# Designing a nanobody against ThiS

The surface this nanobody covers on the bacterial thiamine biosynthesis protein ThiS spans two short helices, a strand and the neighbouring loops. It offers hydrophobic side chains, charged groups and exposed backbone.

Target sequence: MVLKINGEEKNIYSSINLAELLLELEIVSPHCAVALNQEVVPSSKLKQTKIHDGDNVEIVHAVGGGL

Starting nanobody: QVQLQESGGGLVQAGGSLRLSCAASGNFFSTDVMGWYRQAPGKERELVASIEDPDGTNYADSVKGRFTISRDNAKNTVYLQMNSLKPEDTAVYYCAALNIDEDDSGRDVFSVKIYWGQGTQVTVSS

Folding the sequences together gives this model.
């Protein structure tokens, strides 16, 4: 499938949810925030949040005090 | 800290089977995602299969129906059963684990860490 990740299209081969997507993209962050189609997804919902072809995912490194 | 140790790689004839094992030690929890990646000569590393609690599994299209990922929580071990092996499956296979800090559960901002094994060579001859 093809996703838009941080404004850039990327081929995703195996992931079906946001938790697997973080692993496939090799994301490492002490302060990560994730949004799917402009809706923020908390850590507890990453595994149950499915992704589909053409979805818009934003992965950001939040810095303390700077939301 | 999480440490991953792969085993079970080797040389096998096409059509054969191998089972890879990945033993996790340290602070590994059932809420994490574990997976197998592979990297063939001259190619990018690719996700082959992943498993997450509560027993969600996912596979790359190239291995569906031939490979099975499973987990033994009592041993903190993830397995990759590889059947009907093809020369195209020749690669270094890496175990990986994604860890999200339990203290950040349910928060909009959380930590993400990834741990990698050393890799095990799988060679499929024709």
């Amino acid at each position: 499938m093809v996703l838009k990740i941080n404004g850039e299209e990327k081929n995703i081969y195996s992931s079906i949810n946001l938790a697997e997507l973080l692993l496939e993209l090799e994301i490492v962050s002490p302060h990560c925030a994730v949004a799917l189609n402009q809706e923020v997804v908390p850590s507890s919902k990453l595994k149950q949040t499915k992704i589909h072809d053409g979805d818009n995912v934003e992965i950001v490194h939040a810095v303390g005090g700077g939301l | 800290q999480v440490q991953l140790q792969e085993s079970g790689g080797g040389l096998v004839q096409a059509g054969g089977s191998l089972r890879l094992s990945c033993a996790a030690s340290g602070n590994f929890f059932s809420t994490d995602v574990m997976g197998w990646y592979r990297q063939a000569p001259g190619k990018e590393r690719e996700l082959v299969a992943s498993i997450e609690d509560p027993d969600g599994t996912n596979y790359a299209d190239s291995v569906k129906g031939r490979f099975t990922i499973s987990r033994d929580n009592a041993k903190n071990t993830v397995y990759l059963q590889m059947n009907s092996l093809k020369p195209e499956d020749t690669a270094v296979y890496y175990c990986a684990a994604l860890n999200i800090d339990e203290d950040d559960s349910g928060r909009d901002v959380f930590s993400v860490k990834i741990y990698w094994g050393q890799g095990t060579q799988v060679t499929v001859s024709s």

All structures and binding changes here are a computational model's predictions, not observations. Numbering is sequential along each chain and follows no antibody scheme. Target residues are labelled as such; all others belong to the binder. Each mutant is made from the running best, and its replacements carry forward only if it takes that place.

## E52T and N58G

E52T with N58G makes a better predicted binder than the start and becomes the running best. In CDR2, E52 lies near the like-charged target E20. Threonine keeps the hydrogen bond to target N17 and rests against that glutamate, while G58 gives up asparagine's hydrogen bonds. Relief of repulsion plausibly outweighs the loss.

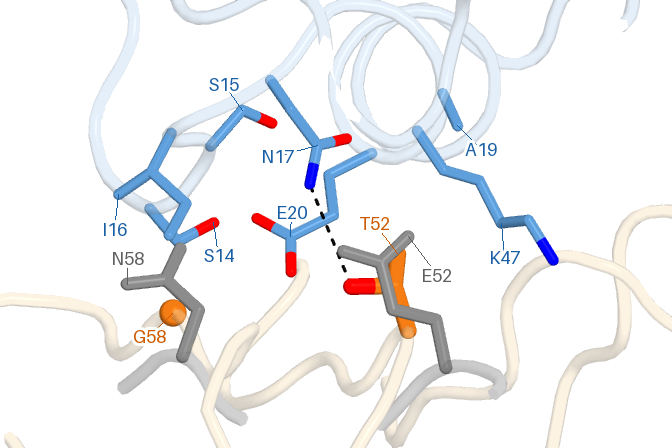
E52T and N58G near target S14, N17, E20 and K47, with old side chains gray, new ones orange and target residues blue. Each close-up shows one of several predicted models, with close polar atoms joined by dashes; some don't hold up in repeat predictions, and the text doesn't count them.

## G106D, D108H and S111T

G106D, D108H and S111T leave predicted binding about unchanged. These CDR3 changes may cancel: position 106 loses its backbone hydrogen bond to target S43, while H108 reaches target P42 and T111 bonds to the backbone of target P30.

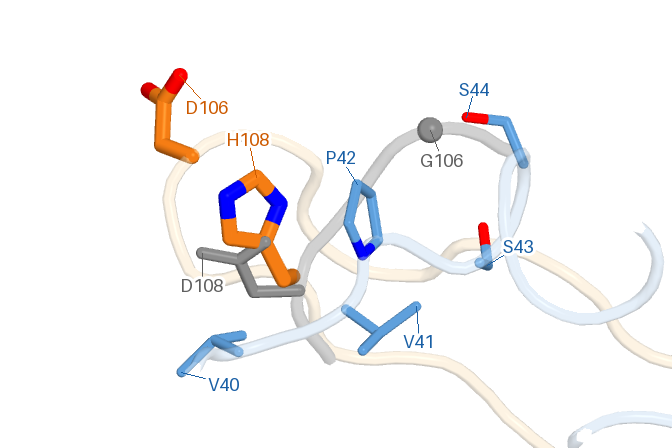
D108H and G106D beside target V40 to S44.

## V33F, G106A and I114V

With V33F, G106A and I114V, the mutant scores far below the running best. Beforehand, V33 in CDR1 and I114 in CDR3 both touch target L23, and G106 bonds to target S43. The mutant cannot be placed reliably on the target, so contacts cannot explain the drop.

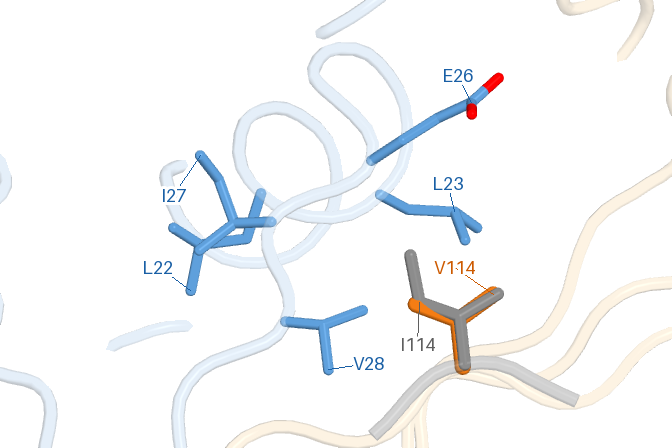
I114V near target L23, E26 and V28.

## G58K, I100K and R107Y

G58K, I100K and R107Y give a much poorer predicted binder. G58 and I100 only graze the target, and R107 pairs backbones with target S43. The added lysines may be hard to accommodate, but there is no dependable complex to inspect.

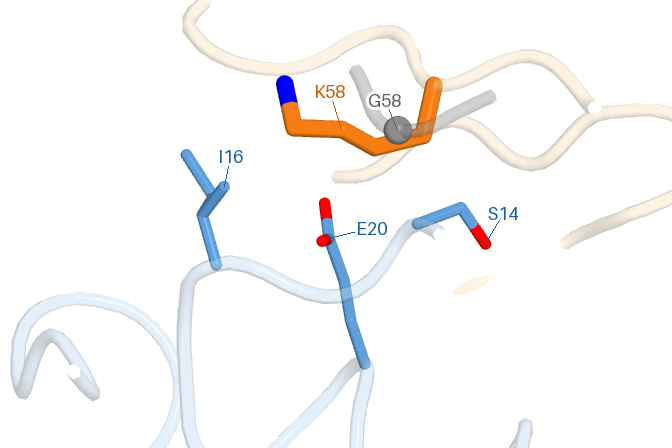
G58K near target S14, I16 and E20.

## Y59I, R107E and D108Y

Y59I, R107E and D108Y strengthen predicted binding, and all three carry forward. Where D108 touches only target V40, tyrosine covers target V40, V41 and P42, a nonpolar patch that plausibly suits a broad ring. E107 retains the backbone pairing and adds hydrogen bonds to target S43 and S44. Position 59 stays peripheral.

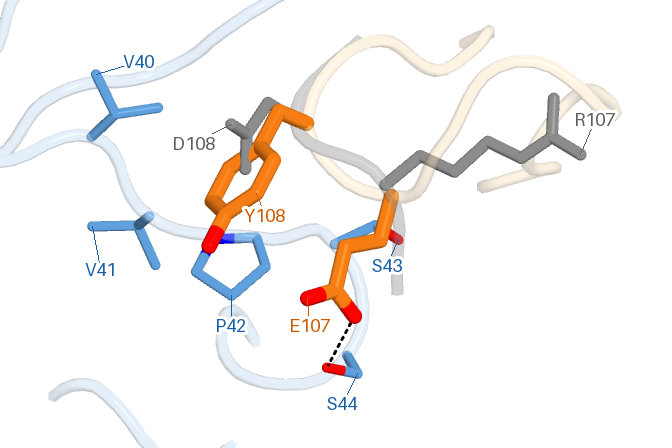
D108Y and R107E beside target V40 to S44.

## T57M and V112Y

Predicted binding is much weaker with T57M and V112Y. Tyrosine touches more residues than valine, but forfeits the backbone pairing with target S29, and CDR2 loses contacts with target K47. Position 57 remains marginal, which suggests that bulk at 112 disturbs the fit.

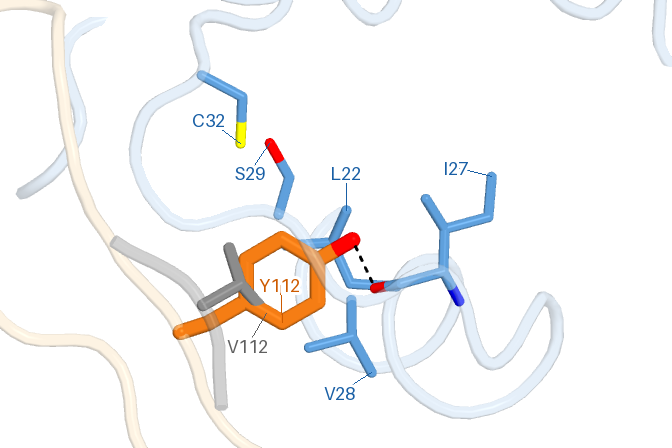
V112Y among target L22, I27, V28, S29 and C32.

## L98I, V109I and I114V

The mutant carrying L98I, V109I and I114V scores below the running best. Positions 98 and 109 keep their partners. The shorter V114 still meets target V28 but no longer reaches target L23 or E26, a likely cost of removing one carbon.

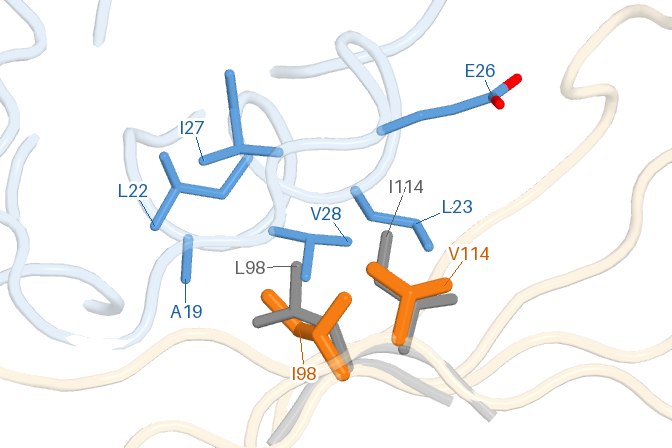
L98I and I114V near target L22, L23, E26 and V28.

## V33F, P54N and Y108I

V33F, P54N and Y108I make a far poorer predicted binder. F33, though larger than valine, loses target A19, and I108 loses target V41. Position 54 has no lasting contact either way, so a poorer fit at 33, 108 or both is the likely cause.

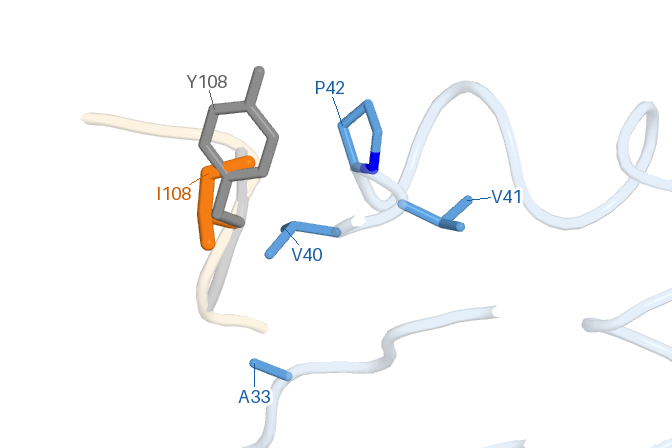
Y108I near target A33, V40, V41 and P42.

## V33S and Y108F

V33S with Y108F weakens predicted binding. Phenylalanine preserves tyrosine's contacts, whereas the small, polar S33 only brushes target A19, E20 and L23, against which valine sits closely. This points to position 33, although neither replacement is tested alone.

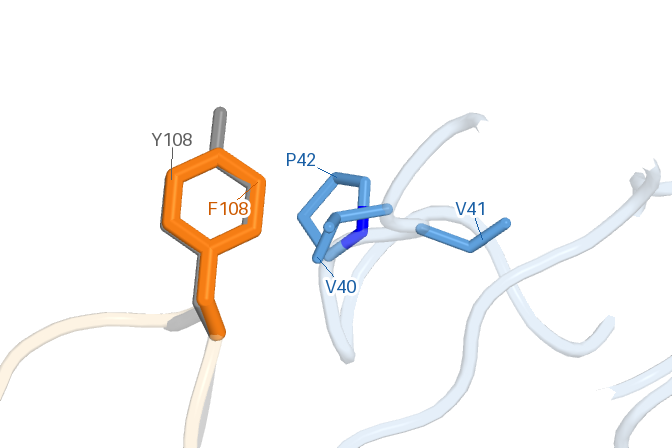
Y108F beside target V40, V41 and P42.

## P54E, S105G and V109G

With P54E, S105G and V109G, the mutant scores above the running best and replaces it. Unlike proline, E54 lies against target K47 and hydrogen-bonds to target Q48. Its neighbour D53 trades a backbone bond for a salt bridge to that lysine, so an acidic CDR2 tip seems to suit this site. G105 makes no stable contact, and G109 lets go of target H31.

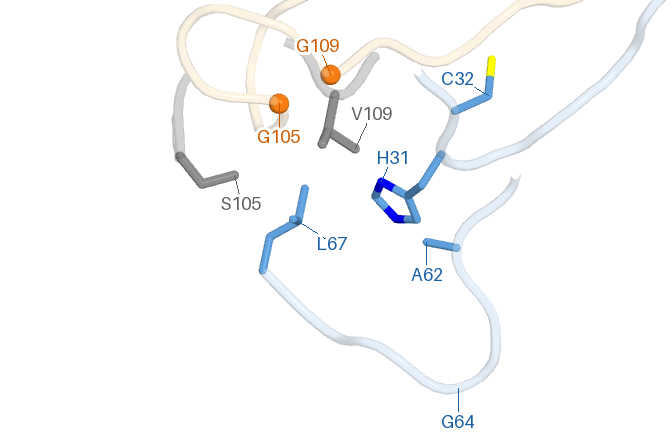
V109G and S105G with target H31, C32 and A62.

## G35V, Y108V and S111Q

G35V, Y108V and S111Q make predicted binding much weaker. V35 now presses on target L23, but V33 loses target A19, E20 and L23, and V108 leaves the patch that tyrosine covers. Q111 stays on target P30. Added bulk at 35, the missing ring or both may shift the binder.

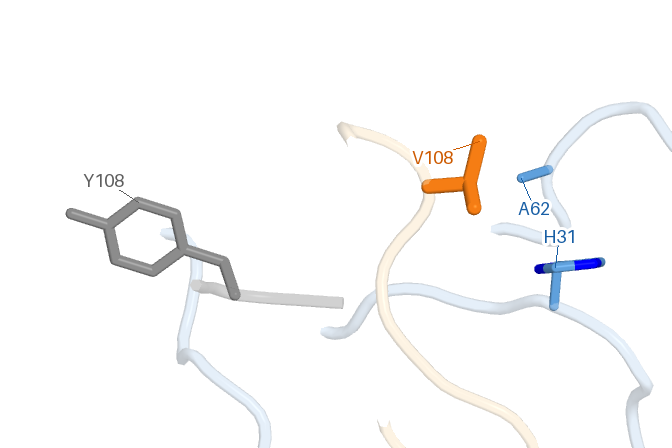
Y108V with target H31 and A62, the old binder laid onto the new pose.

## E102W and G109K

E102W with G109K gives a poorer predicted binder. Position 102 still touches target S43, and position 109 still only skims target C32 and S43. The contacts do not explain the decline.

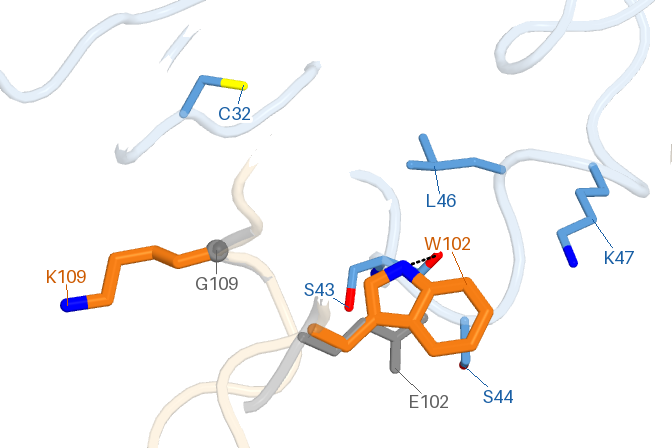
E102W and G109K near target C32, S43, L46 and K47.

## I51V, E54S and Y108V

Predicted binding is weaker with I51V, E54S and Y108V. S54 loses glutamate's contacts with target K47 and Q48, and V108 retains only target V40. Either shortened side chain could account for this, while position 51 hardly meets the target in either form.

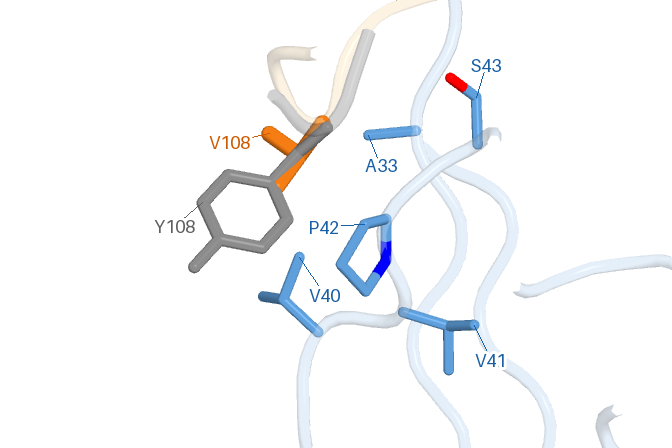
Y108V near target A33 and V40 to S43.

## D32E and L98I

The mutant with D32E and L98I scores far below the running best. In CDR1, lengthening the acid breaks its salt bridge to target K47. In CDR3, I98 keeps target L23 but loses target L22. Both replacements conserve chemistry, which suggests that geometry matters here.

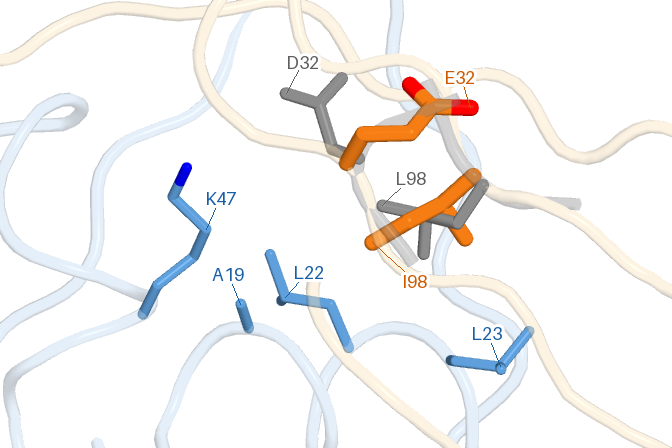
L98I and D32E with target A19, L22, L23 and K47.

## D53S, E102P and D103I

D53S, E102P and D103I score about level with the running best, which stays. S53 holds target K47 by a hydrogen bond instead of a salt bridge, and P102 draws back from target S43. A new contact between I103 and target H31 may compensate.

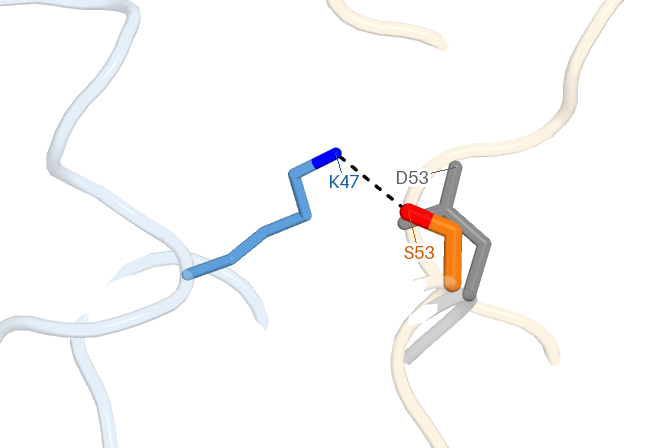
D53S beside target K47.

## E102P, D104I and V112T

E102P, D104I and V112T yield a better predicted binder, the new running best. Threonine is about the size of valine and keeps the backbone pairing with target S29, while its hydroxyl adds bonds to the backbone of target I27 and S29. This is the likeliest source of the gain, since P102 largely leaves target S43 and position 104 has no lasting contact, though either could reshape the loop.

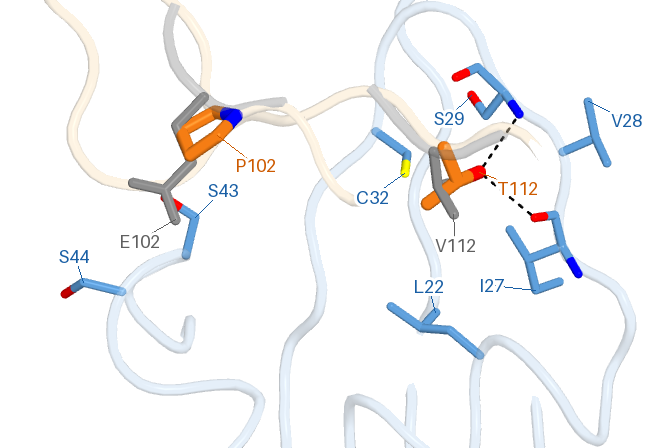
V112T and E102P with target I27, V28, S29 and S43.

## F110W and S111N

With F110W and S111N, predicted binding is far weaker. Tryptophan meets the same residues as phenylalanine, including target L22, V34 and L46, and adds a backbone bond to target H31. N111 stays on target P30. The contacts do not account for the drop, though the larger ring may fit under strain.

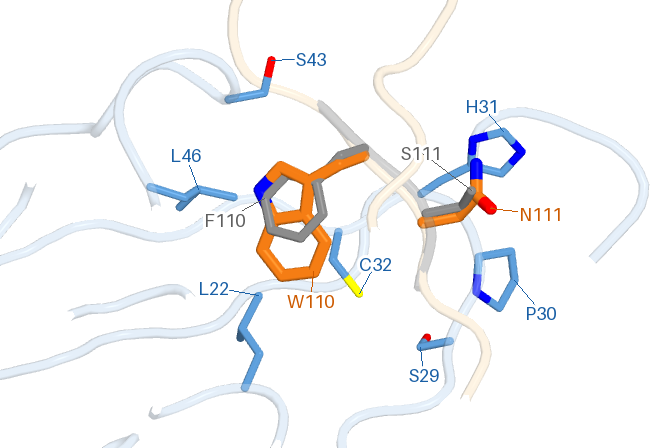
F110W and S111N among target L22, P30, H31, C32 and L46.

## I59Y, Y108L and K113S

I59Y, Y108L and K113S produce a much poorer predicted binder. Position 59 keeps its backbone pairing with target S14, and position 113 stays off the target. L108 loses target V41, again suggesting that a branched side chain covers this patch less well than tyrosine.

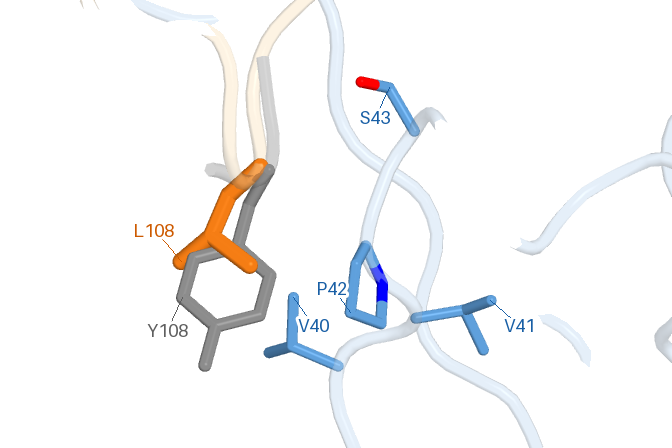
Y108L beside target V40 to S43.

## D32Q, G56Y and Y108S

D32Q, G56Y and Y108S score below the running best. Neutral Q32 reduces the salt bridge with target K47 to a hydrogen bond, and S108 only grazes tyrosine's patch. Either loss may contribute, and Y56 adds no firm contact in return.

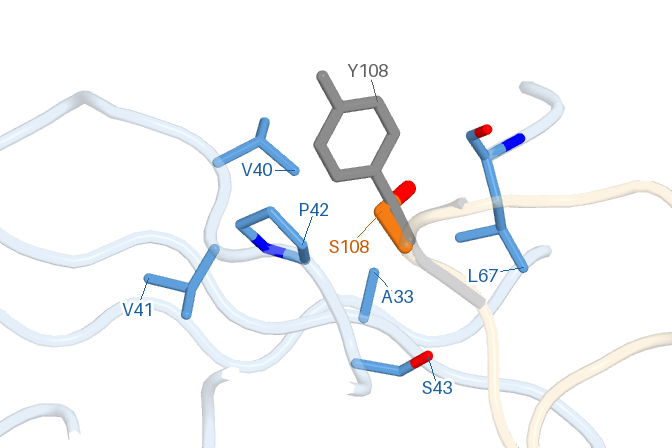
Y108S near target A33 and V40 to S43.

## The overall best

The best design is the mutant that introduces E102P, D104I and V112T. It also carries E52T, P54E, N58G, Y59I, S105G, R107E, D108Y and V109G. It is a far better predicted binder than the start, with a confidently modelled interface.

Final sequence: QVQLQESGGGLVQAGGSLRLSCAASGNFFSTDVMGWYRQAPGKERELVASITDEDGTGIADSVKGRFTISRDNAKNTVYLQMNSLKPEDTAVYYCAALNIDPDIGGEYGFSTKIYWGQGTQVTVSS

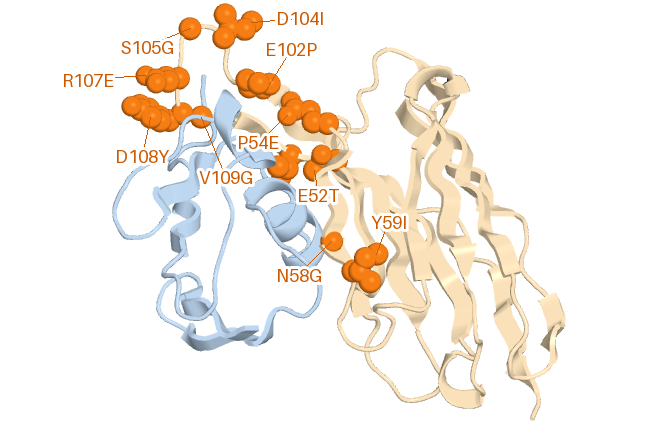
The final complex, with the target pale blue, the binder pale orange and side chains that differ from the start as orange spheres.

## What ThiS wants from a binder

Every mutant combines replacements, so preferences at single positions are inferences. The predictions favor closely fitted hydrophobic side chains: V33, L98 and I114 around target L23, F110 among target L22, V34 and L46, and an aromatic ring at 108 across target V40, V41 and P42.

Around this core, they favor the acids D32, D53 and E54 near target K47, and a neutral threonine at 52 beside target E20. CDR3 pairs with the target backbone through 107, 110 and 112, where a small hydroxyl side chain at 112 adds further bonds. Framework Y37, R45 and W116 meet target E26 but are never varied.

The predictions disfavor designs with extra bulk at 33, 35, 110 or 112, shorter side chains at 33, 54 or 114, no ring at 108, or a replacement for aspartate at 32. Even conservative replacements call for care where they cost an existing salt bridge or close hydrophobic contact.